# Mutating a nanobody against a Clostridiales PqqD family protein

The target is a PqqD family protein from a Clostridiales bacterium, and the sequence used may be just one domain of it.

Target sequence: MKIKNGFILSRVGDDMVAVATGELSGEFSNLIVLNSVGTFLWEKLSAEGGADAESLASAVLEEYEIDEKTARADISVFLDRLSAAGILEN

The binder is a nanobody of 118 residues, numbered sequentially rather than by an antibody scheme.

Starting design: QVQLQESGGGLVQAGGSLRLSCAGSGRISDFLVMAWFRQAPGKEREFVSSINIRVGGTVYRDSVKGRFTIARDNAANAVYLQMNSLKPEDTAVYYCAAIRPGDREFYWGQGTQVTVSS

In silico complex, binder last:
């Protein structure tokens, strides 16, 4: 899974915001607001090769003090929202 | 350099309404997105609402959804934030922000104070 090219990411206080630019802005008009964990996941999904749910879970558990069940549930919700919005590509 | 100016802030009782406006030194049709952020005393600036200028798509922070409405008026060259059912926790300085196609950062206004008394 990988985030489509064409988003820019800007920090505002404790939030990170993502905005579609170029041709992607025609398909995707909304500003996306991310907390710190969401930003971490977004960066992993934007990297070359993308990420899968298992690699994201491993990365979150290594970076944050959170139990595995909660981390996997939160990642699943996050990925479902991005997929439903059409942000992810396989 | 873009200059943004907020207006319409003030003191209001809980349950009341205010309408903020944001105007720029240039045309708002040149922006991709215009947004409202707010900063309460001792806290970091946080997102409130945004509108895509060309297509009209809107986003709201969950805590304001159903109470606040963002709208654009290209003829008046302004973006508005209608704030209804105000609560004391809405007390903050409200900032207008905008980003153009190809920019990497938002432009910011000076801020307008909103105070909601209980």
């Amino acid at each position: 899974m990988k985030i489509k090219n064409g988003f820019i990411l800007s920090r505002v206080g404790d939030d990170m915001v993502a905005v579609a630019t170029g041709e992607l802005s025609g398909e995707f008009s909304n500003l996306i607001v991310l907390n710190s964990v969401g930003t971490f996941l977004w960066e992993k999904l934007s990297a070359e090769g993308g990420a899968d749910a298992e690699s994201l879970a491993s990365a979150v558990l290594e970076e944050y003090e959170i139990d595995e069940k909660t981390a996997r549930a939160d990642i699943s919700v996050f990925l479902d929202r991005l997929s439903a919005a059409g942000i992810l590509e396989n | 350099q873009v200059q943004l100016q907020e207006s319409g802030g003030g003191l209001v009782q809980a349950g009341g309404s205010l309408r903020l406006s944001c105007a720029g030194s240039g045309r708002i049709s040149d922006f991709l997105v215009m947004a409202w952020f707010r900063q309460a005393p001792g806290k970091e600036r946080e997102f409130v609402s945004s509108i895509n200028i060309r297509v009209g798509g809107t986003v709201y922070r969950d805590s304001v959804k159903g109470r606040f409405t963002i709208a654009r008026d290209n003829a008046a060259n302004a973006v508005y934030l209608q704030m209804n059912s105000l609560k004391p926790e809405d007390t903050a300085v409200y900032y207008c922000a905008a980003i153009r196609p190809g920019d990497r950062e938002f432009y910011w206004g000076q801020g307008t104070q909103v105070t909601v008394s209980s």

The site on the target is built around a hydrophobic surface: Val12, Val17, Val19 and Val33 on β-strands, and Leu31 on a loop. Its polar margins include Asp14, helical Ser25, and the loop residues Ser29 and Asn30. At the start, the nanobody meets this site with all three complementarity-determining regions (CDRs) and several framework residues.

All structures and binding outcomes here are computed predictions, not measurements. Each variant is built from, and compared with, the best design so far.

## V59Y and I99T

With V59Y and I99T, predicted binding is weaker than in the starting design. Val59 in CDR2 rests against target Asn30, while Ile99 in CDR3 grazes target Ile8. Tyrosine adds bulk and threonine removes hydrophobic surface. Either could matter, but the variant has no reliable modelled position on the target, so its contacts cannot be read.

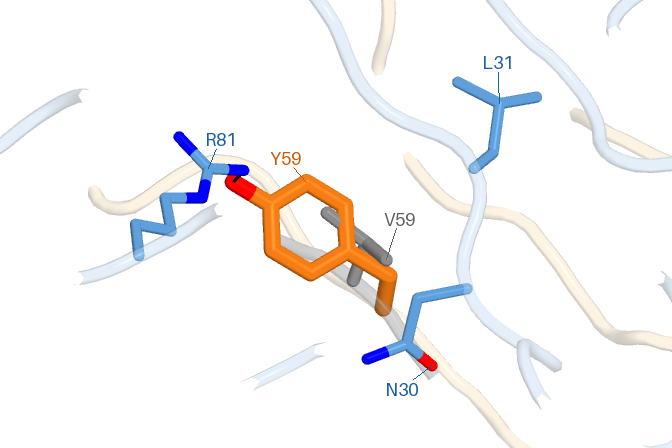
V59Y near target Asn30, Leu31 and Arg81, with the old side chain gray, the new one orange and target residues blue. Throughout, dashed lines are the polar contacts of just the one model drawn; only those that persist from model to model count as bonds in the text.

## S50F and F106L

The S50F and F106L variant, modelled with the target, appears to be a weaker binder. Ser50 in CDR2 lies against target Leu31, and Phe106 in CDR3 covers target Val17 and Leu31. No dependable pose emerges. A ring at 50 may crowd the interface, while leucine at 106 may cover less of it.

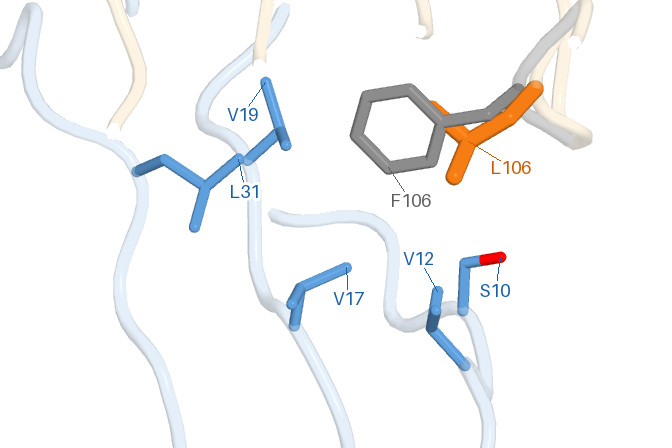
F106L, superimposed on the earlier design's pose, near target Val17 and Leu31.

## S50A and R104S

S50A with R104S is a predicted setback. Alanine removes the hydroxyl from binder Ser50, beside target Leu31, and serine removes a CDR3 charge that only brushes target Ile8. The new placement is uncertain, and these modest contacts do not explain the loss.

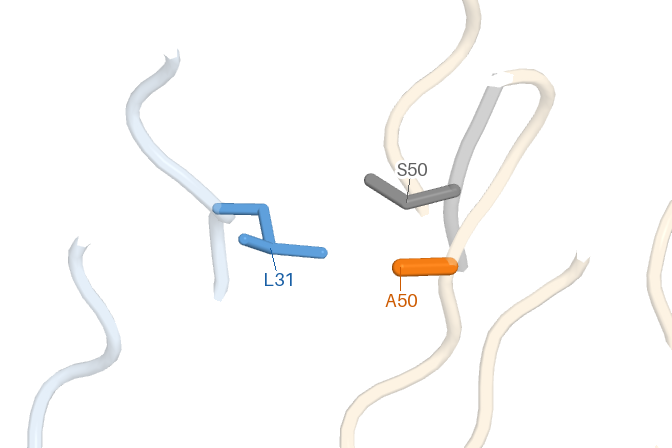
S50A beside target Leu31.

## L32R and E105K

With L32R and E105K, recognition of the target is expected to stay about the same. In CDR1, Leu32 packs against target Val19, whereas Arg32 reaches Ser25 and hydrogen-bonds to the backbone of Ala20 and Phe28. In CDR3, Lys105 loses the faint contact of Glu105 with target Ser10. The new hydrogen bonds may merely offset the lost packing. The starting design stays.

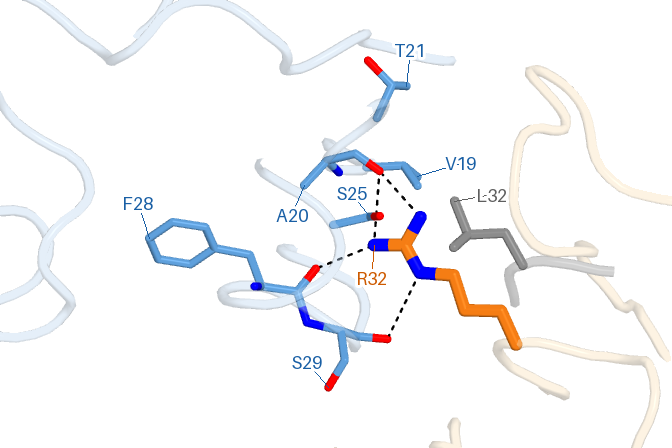
L32R near target Val19, Ala20, Ser25 and Phe28.

## V33I and R54Q

Between the starting design and the V33I and R54Q variant, the better predicted binder is the variant. Binder Val33 in CDR1 lightly touches target Val19 and Leu31, and the longer isoleucine also reaches Ser29. Arg54 in CDR2 skims target Ser25 and Gly26, while glutamine makes no lasting contact. Extra hydrophobic bulk may help, but such faint contacts hardly explain the gain. Both mutations are carried forward.

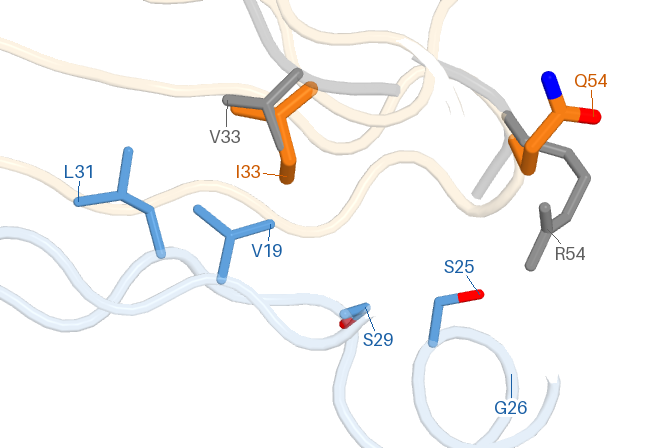
V33I and R54Q near target Val19, Ser25, Gly26, Ser29 and Leu31.

## T58R and F106L

T58R with F106L is predicted to reduce affinity. Thr58 in CDR2 sits at the edge of target Asn30, and binder Phe106 now lies across target Ser10, Val17 and Val19. The variant finds no clear pose. Losing the aromatic ring is again a suspect, though the long, charged arginine could also be responsible.

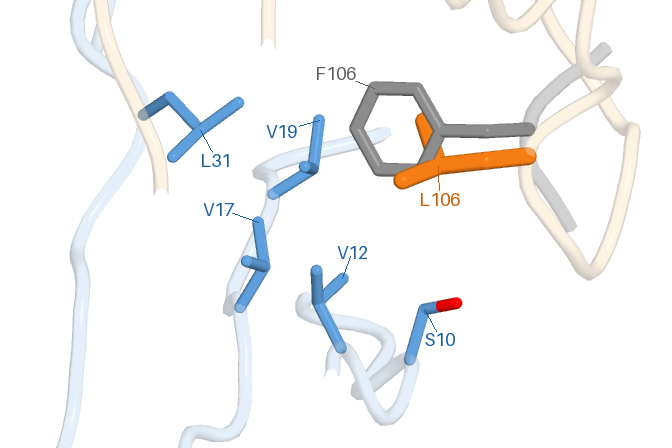
F106L near target Ser10, Val17 and Val19.

## I33V and D103E

With I33V and D103E, predicted binding is weaker than in the best design so far. Valine shortens the binder side chain near target Val19, Ser29 and Leu31. Glutamate lengthens a CDR3 residue that grazes target Ile8 and Thr21. The complex is too uncertain to inspect. The result fits a preference for Ile33, but does not isolate it.

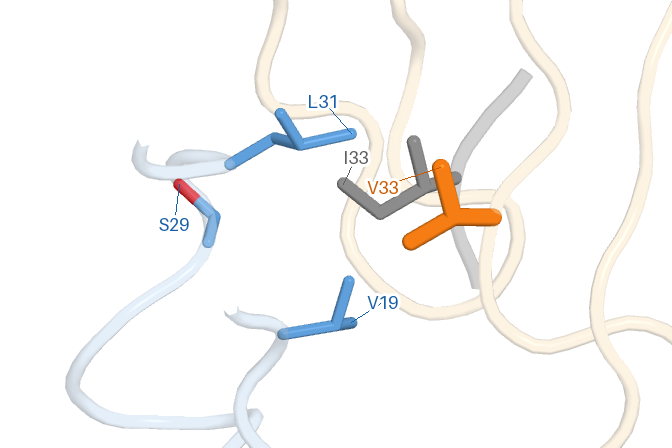
I33V near target Val19, Ser29 and Leu31.

## L32F and N52R

The L32F and N52R variant looks like a much weaker binder when modelled. Binder Leu32 now rests on target Ser25, and Asn52 in CDR2 sits against target Ser29 and hydrogen-bonds to its backbone. Both replacements are larger, and no convincing pose results. Arginine may suit this spot poorly, or the new ring may disturb CDR1.

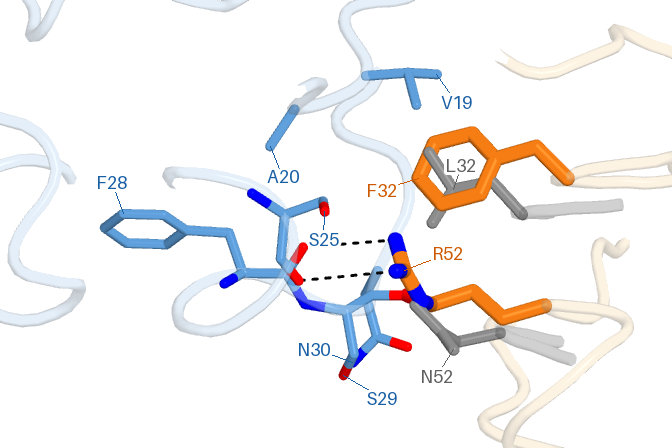
L32F and N52R near target Ser25 and Ser29.

## N52Y and V59T

N52Y with V59T brings a large predicted improvement. Binder Asn52 engages only target Ser29. Tyr52 spreads across Val19, Ala20, Ser25, Ser29 and Asn30, and hydrogen-bonds to the backbone of Ala20 and Asn30. A broad ring with a polar tip suits this mixture of hydrophobic surface and exposed backbone.

Binder Val59 simply leans on target Asn30. Threonine has a similar shape but carries a hydroxyl, and Thr59 hydrogen-bonds to Asn30 and the backbone of Leu31 while packing against Leu31.

Nearby, binder Ile33 settles onto target Val19 and Leu31, binder Thr58 gains a backbone hydrogen bond to target Asn30, and binder Leu32 leaves target Ser25. The two mutations share the credit, and both are kept.

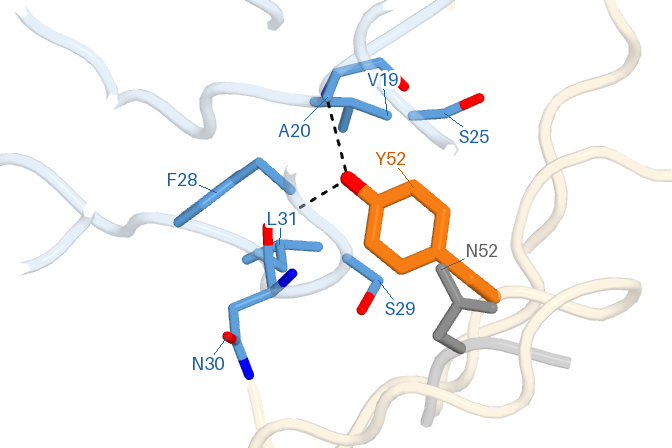
N52Y near target Val19, Ala20, Ser25, Ser29 and Asn30.

## V55T and E105S

With V55T and E105S, recognition of the target is expected to improve. Val55 in CDR2 only brushes target Ser25 and Ser29, whereas Thr55 hydrogen-bonds to Ser29. Binder Ser105 touches target Ser10 as lightly as glutamate does. The new hydrogen bond is the more visible explanation, although removing a charge may also help. Both mutations are carried forward.

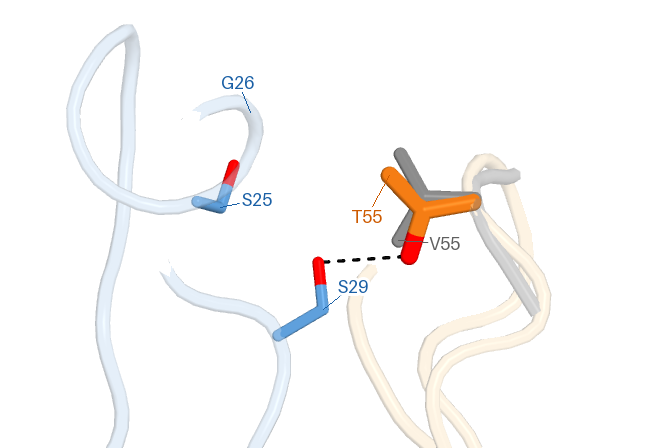
V55T near target Ser25, Gly26 and Ser29.

## Y52L and D103E

Against the Y52L and D103E variant, the best design so far is by far the better predicted binder. Leucine lacks the ring and hydroxyl with which binder Tyr52 spans target Val19 to Asn30, while binder Asp103 is only marginally in contact with target Ile8. No trustworthy pose remains. Tyrosine seems the greater loss, but D103E has already appeared in a weaker variant.

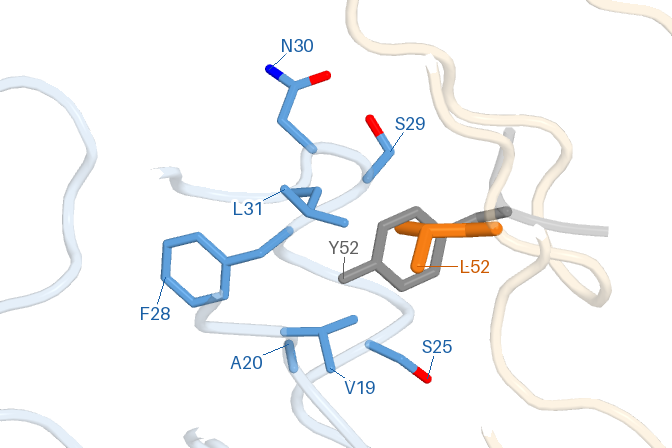
Y52L near target Val19, Ala20, Ser25, Ser29 and Asn30.

## S105A and F106L

S105A with F106L is predicted to reduce affinity sharply. Binder Ser105 scarcely meets target Ser10, but Phe106 covers Ser10, Val12 and Val17. The variant cannot be placed with confidence. F106L has now accompanied a loss with three different partner mutations, suggesting that this flat strand surface favors an aromatic ring.

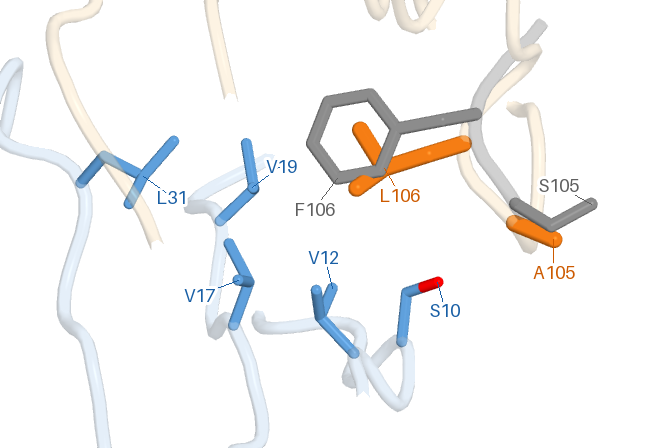
F106L and S105A near target Ser10, Val12 and Val17.

## Y52N and T59V

With Y52N and T59V, predicted binding is far weaker than in the best design so far. Binder Asn52 returns to target Ser29 alone, and Val59 rests on target Asn30 without threonine's hydrogen bonds. The binder also loses the contacts of Leu32 with target Thr21, Ile33 with Val19, and Thr55 with Ser29. This reversal suggests that Tyr52 and Thr59, as a pair, help seat their neighbors.

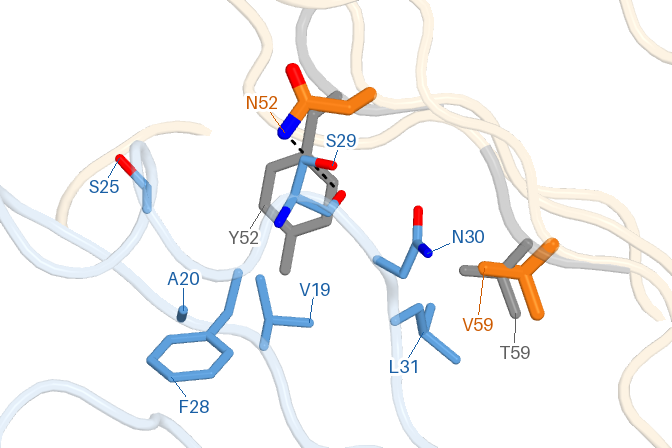
Y52N and T59V near target Val19, Ala20, Ser29, Asn30 and Leu31.

## I33K and S50L

Modelled with the target, the I33K and S50L variant appears to bind much more weakly. Binder Ile33 packs against target Val19 and Leu31, and binder Ser50 also meets Leu31. The new arrangement is unresolved. Lysine would bring a charge onto hydrophobic surface, and leucine may be too large for position 50.

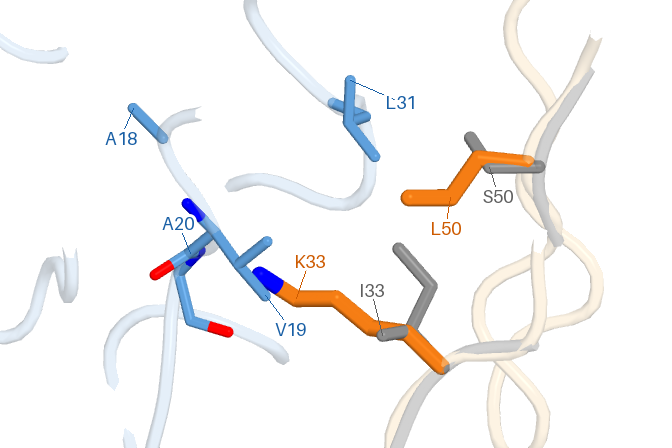
I33K and S50L, superimposed on the earlier design's pose, near target Val19 and Leu31.

## Y52L and T59S

Y52L with T59S is a large predicted setback. Leucine cannot reproduce the side-chain hydrogen bonding of binder Tyr52. Serine keeps the hydroxyl of binder Thr59 but drops a methyl group that may help it fit against target Leu31. With no reliable pose, the two effects cannot be separated.

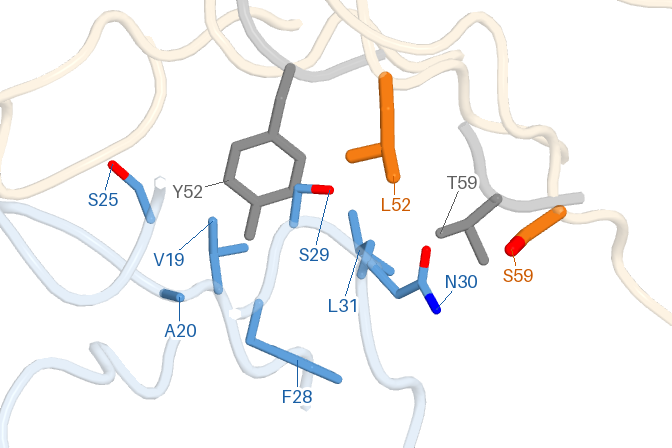
Y52L and T59S near target Val19, Ala20, Asn30 and Leu31.

## Y52N and I53L

With Y52N and I53L, recognition of the target is expected to deteriorate greatly. Ile53 in CDR2 makes no persistent target contact, so the direct loss is probably the reach of binder Tyr52 to target Val19, Ala20 and Asn30. Keeping Thr59 is not enough to secure a pose here, though I53L might itself alter the loop.

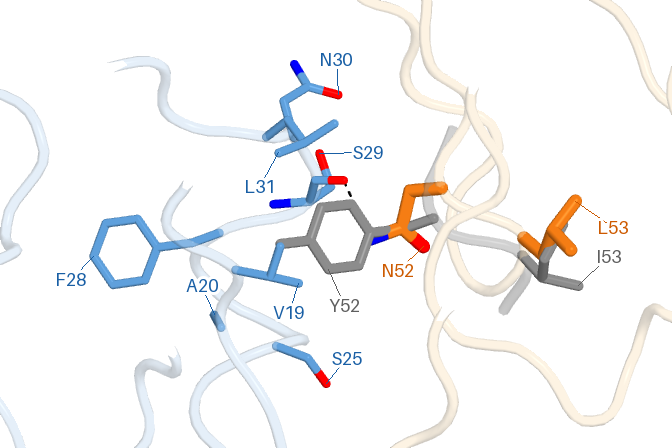
Y52N and I53L, with target Val19, Ala20, Ser29 and Asn30.

## Y52H and T59W

Compared with the Y52H and T59W variant, the best design so far is much the better predicted binder. Histidine is aromatic and polar, but may be too short to replace binder Tyr52. Tryptophan puts a large ring where binder Thr59 hydrogen-bonds to target Asn30 and Leu31. The model offers no firm placement to tell which matters more.

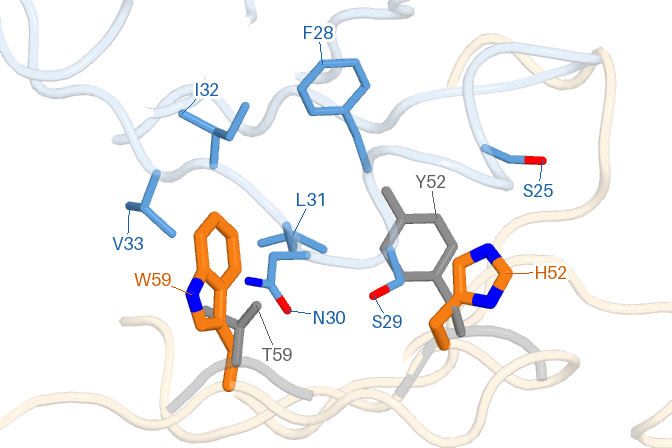
Y52H and T59W near target Ser29, Asn30 and Leu31.

## S50G and Y52W

S50G with Y52W is predicted to lower affinity greatly. Glycine removes the binder side chain resting on target Leu31 and may loosen CDR2. Tryptophan is wider than binder Tyr52 and lacks its hydroxyl, so it may not reach the same target backbone groups. The pose is again uncertain.

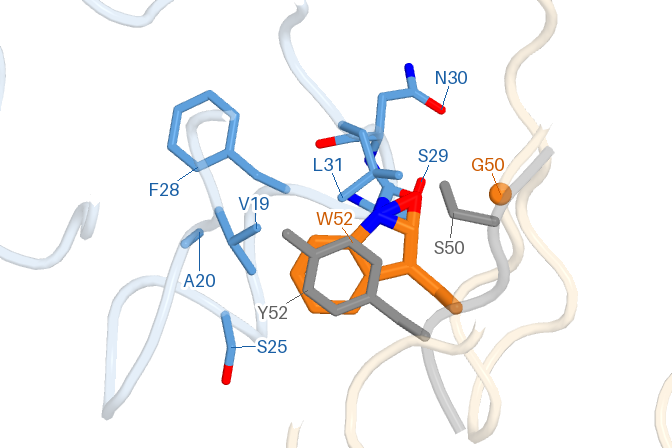
Y52W and S50G near target Val19, Ala20, Asn30 and Leu31.

## The final design

The best design overall is the V55T and E105S variant, which also carries V33I, N52Y, R54Q and V59T. It is predicted to bind far better than the starting design, with a confidently modelled interface.

Final design: QVQLQESGGGLVQAGGSLRLSCAGSGRISDFLIMAWFRQAPGKEREFVSSIYIQTGGTTYRDSVKGRFTIARDNAANAVYLQMNSLKPEDTAVYYCAAIRPGDRSFYWGQGTQVTVSS

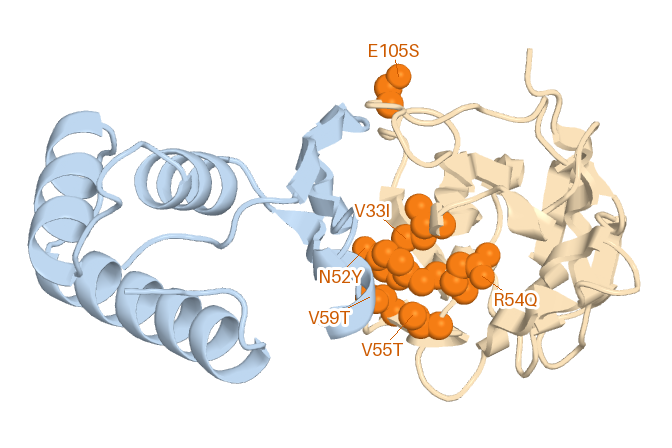
The whole final complex, with the target pale blue, the binder pale orange and side chains that differ from the start as orange spheres.

## What the target wants from a binder

The predictions favor hydrophobic cover over the target's strands. Binder Phe106 lies on target Ser10, Val12 and Val17, and binder Ile33 on Val19 and Leu31. Framework Phe37, Arg45 and Trp108 gather around target Val12, and Phe47 covers target Leu31 and Val33, although these framework positions are untested.

Along the target loop from Ser29 to Leu31, the predictions favor hydroxyl-bearing side chains of the right size. Tyrosine at binder position 52 combines broad packing with hydrogen bonds to the target backbone, while threonines at 55 and 59 add hydrogen bonds without bulk. Serine is the best-supported choice at 50, as variants with larger or smaller residues there all fare worse.

The predictions argue against replacing Tyr52 with leucine, asparagine, histidine or tryptophan, against large rings at 59, against lysine at 33, and against leucine at 106. Because every variant pairs two mutations, these single-position preferences remain inferences.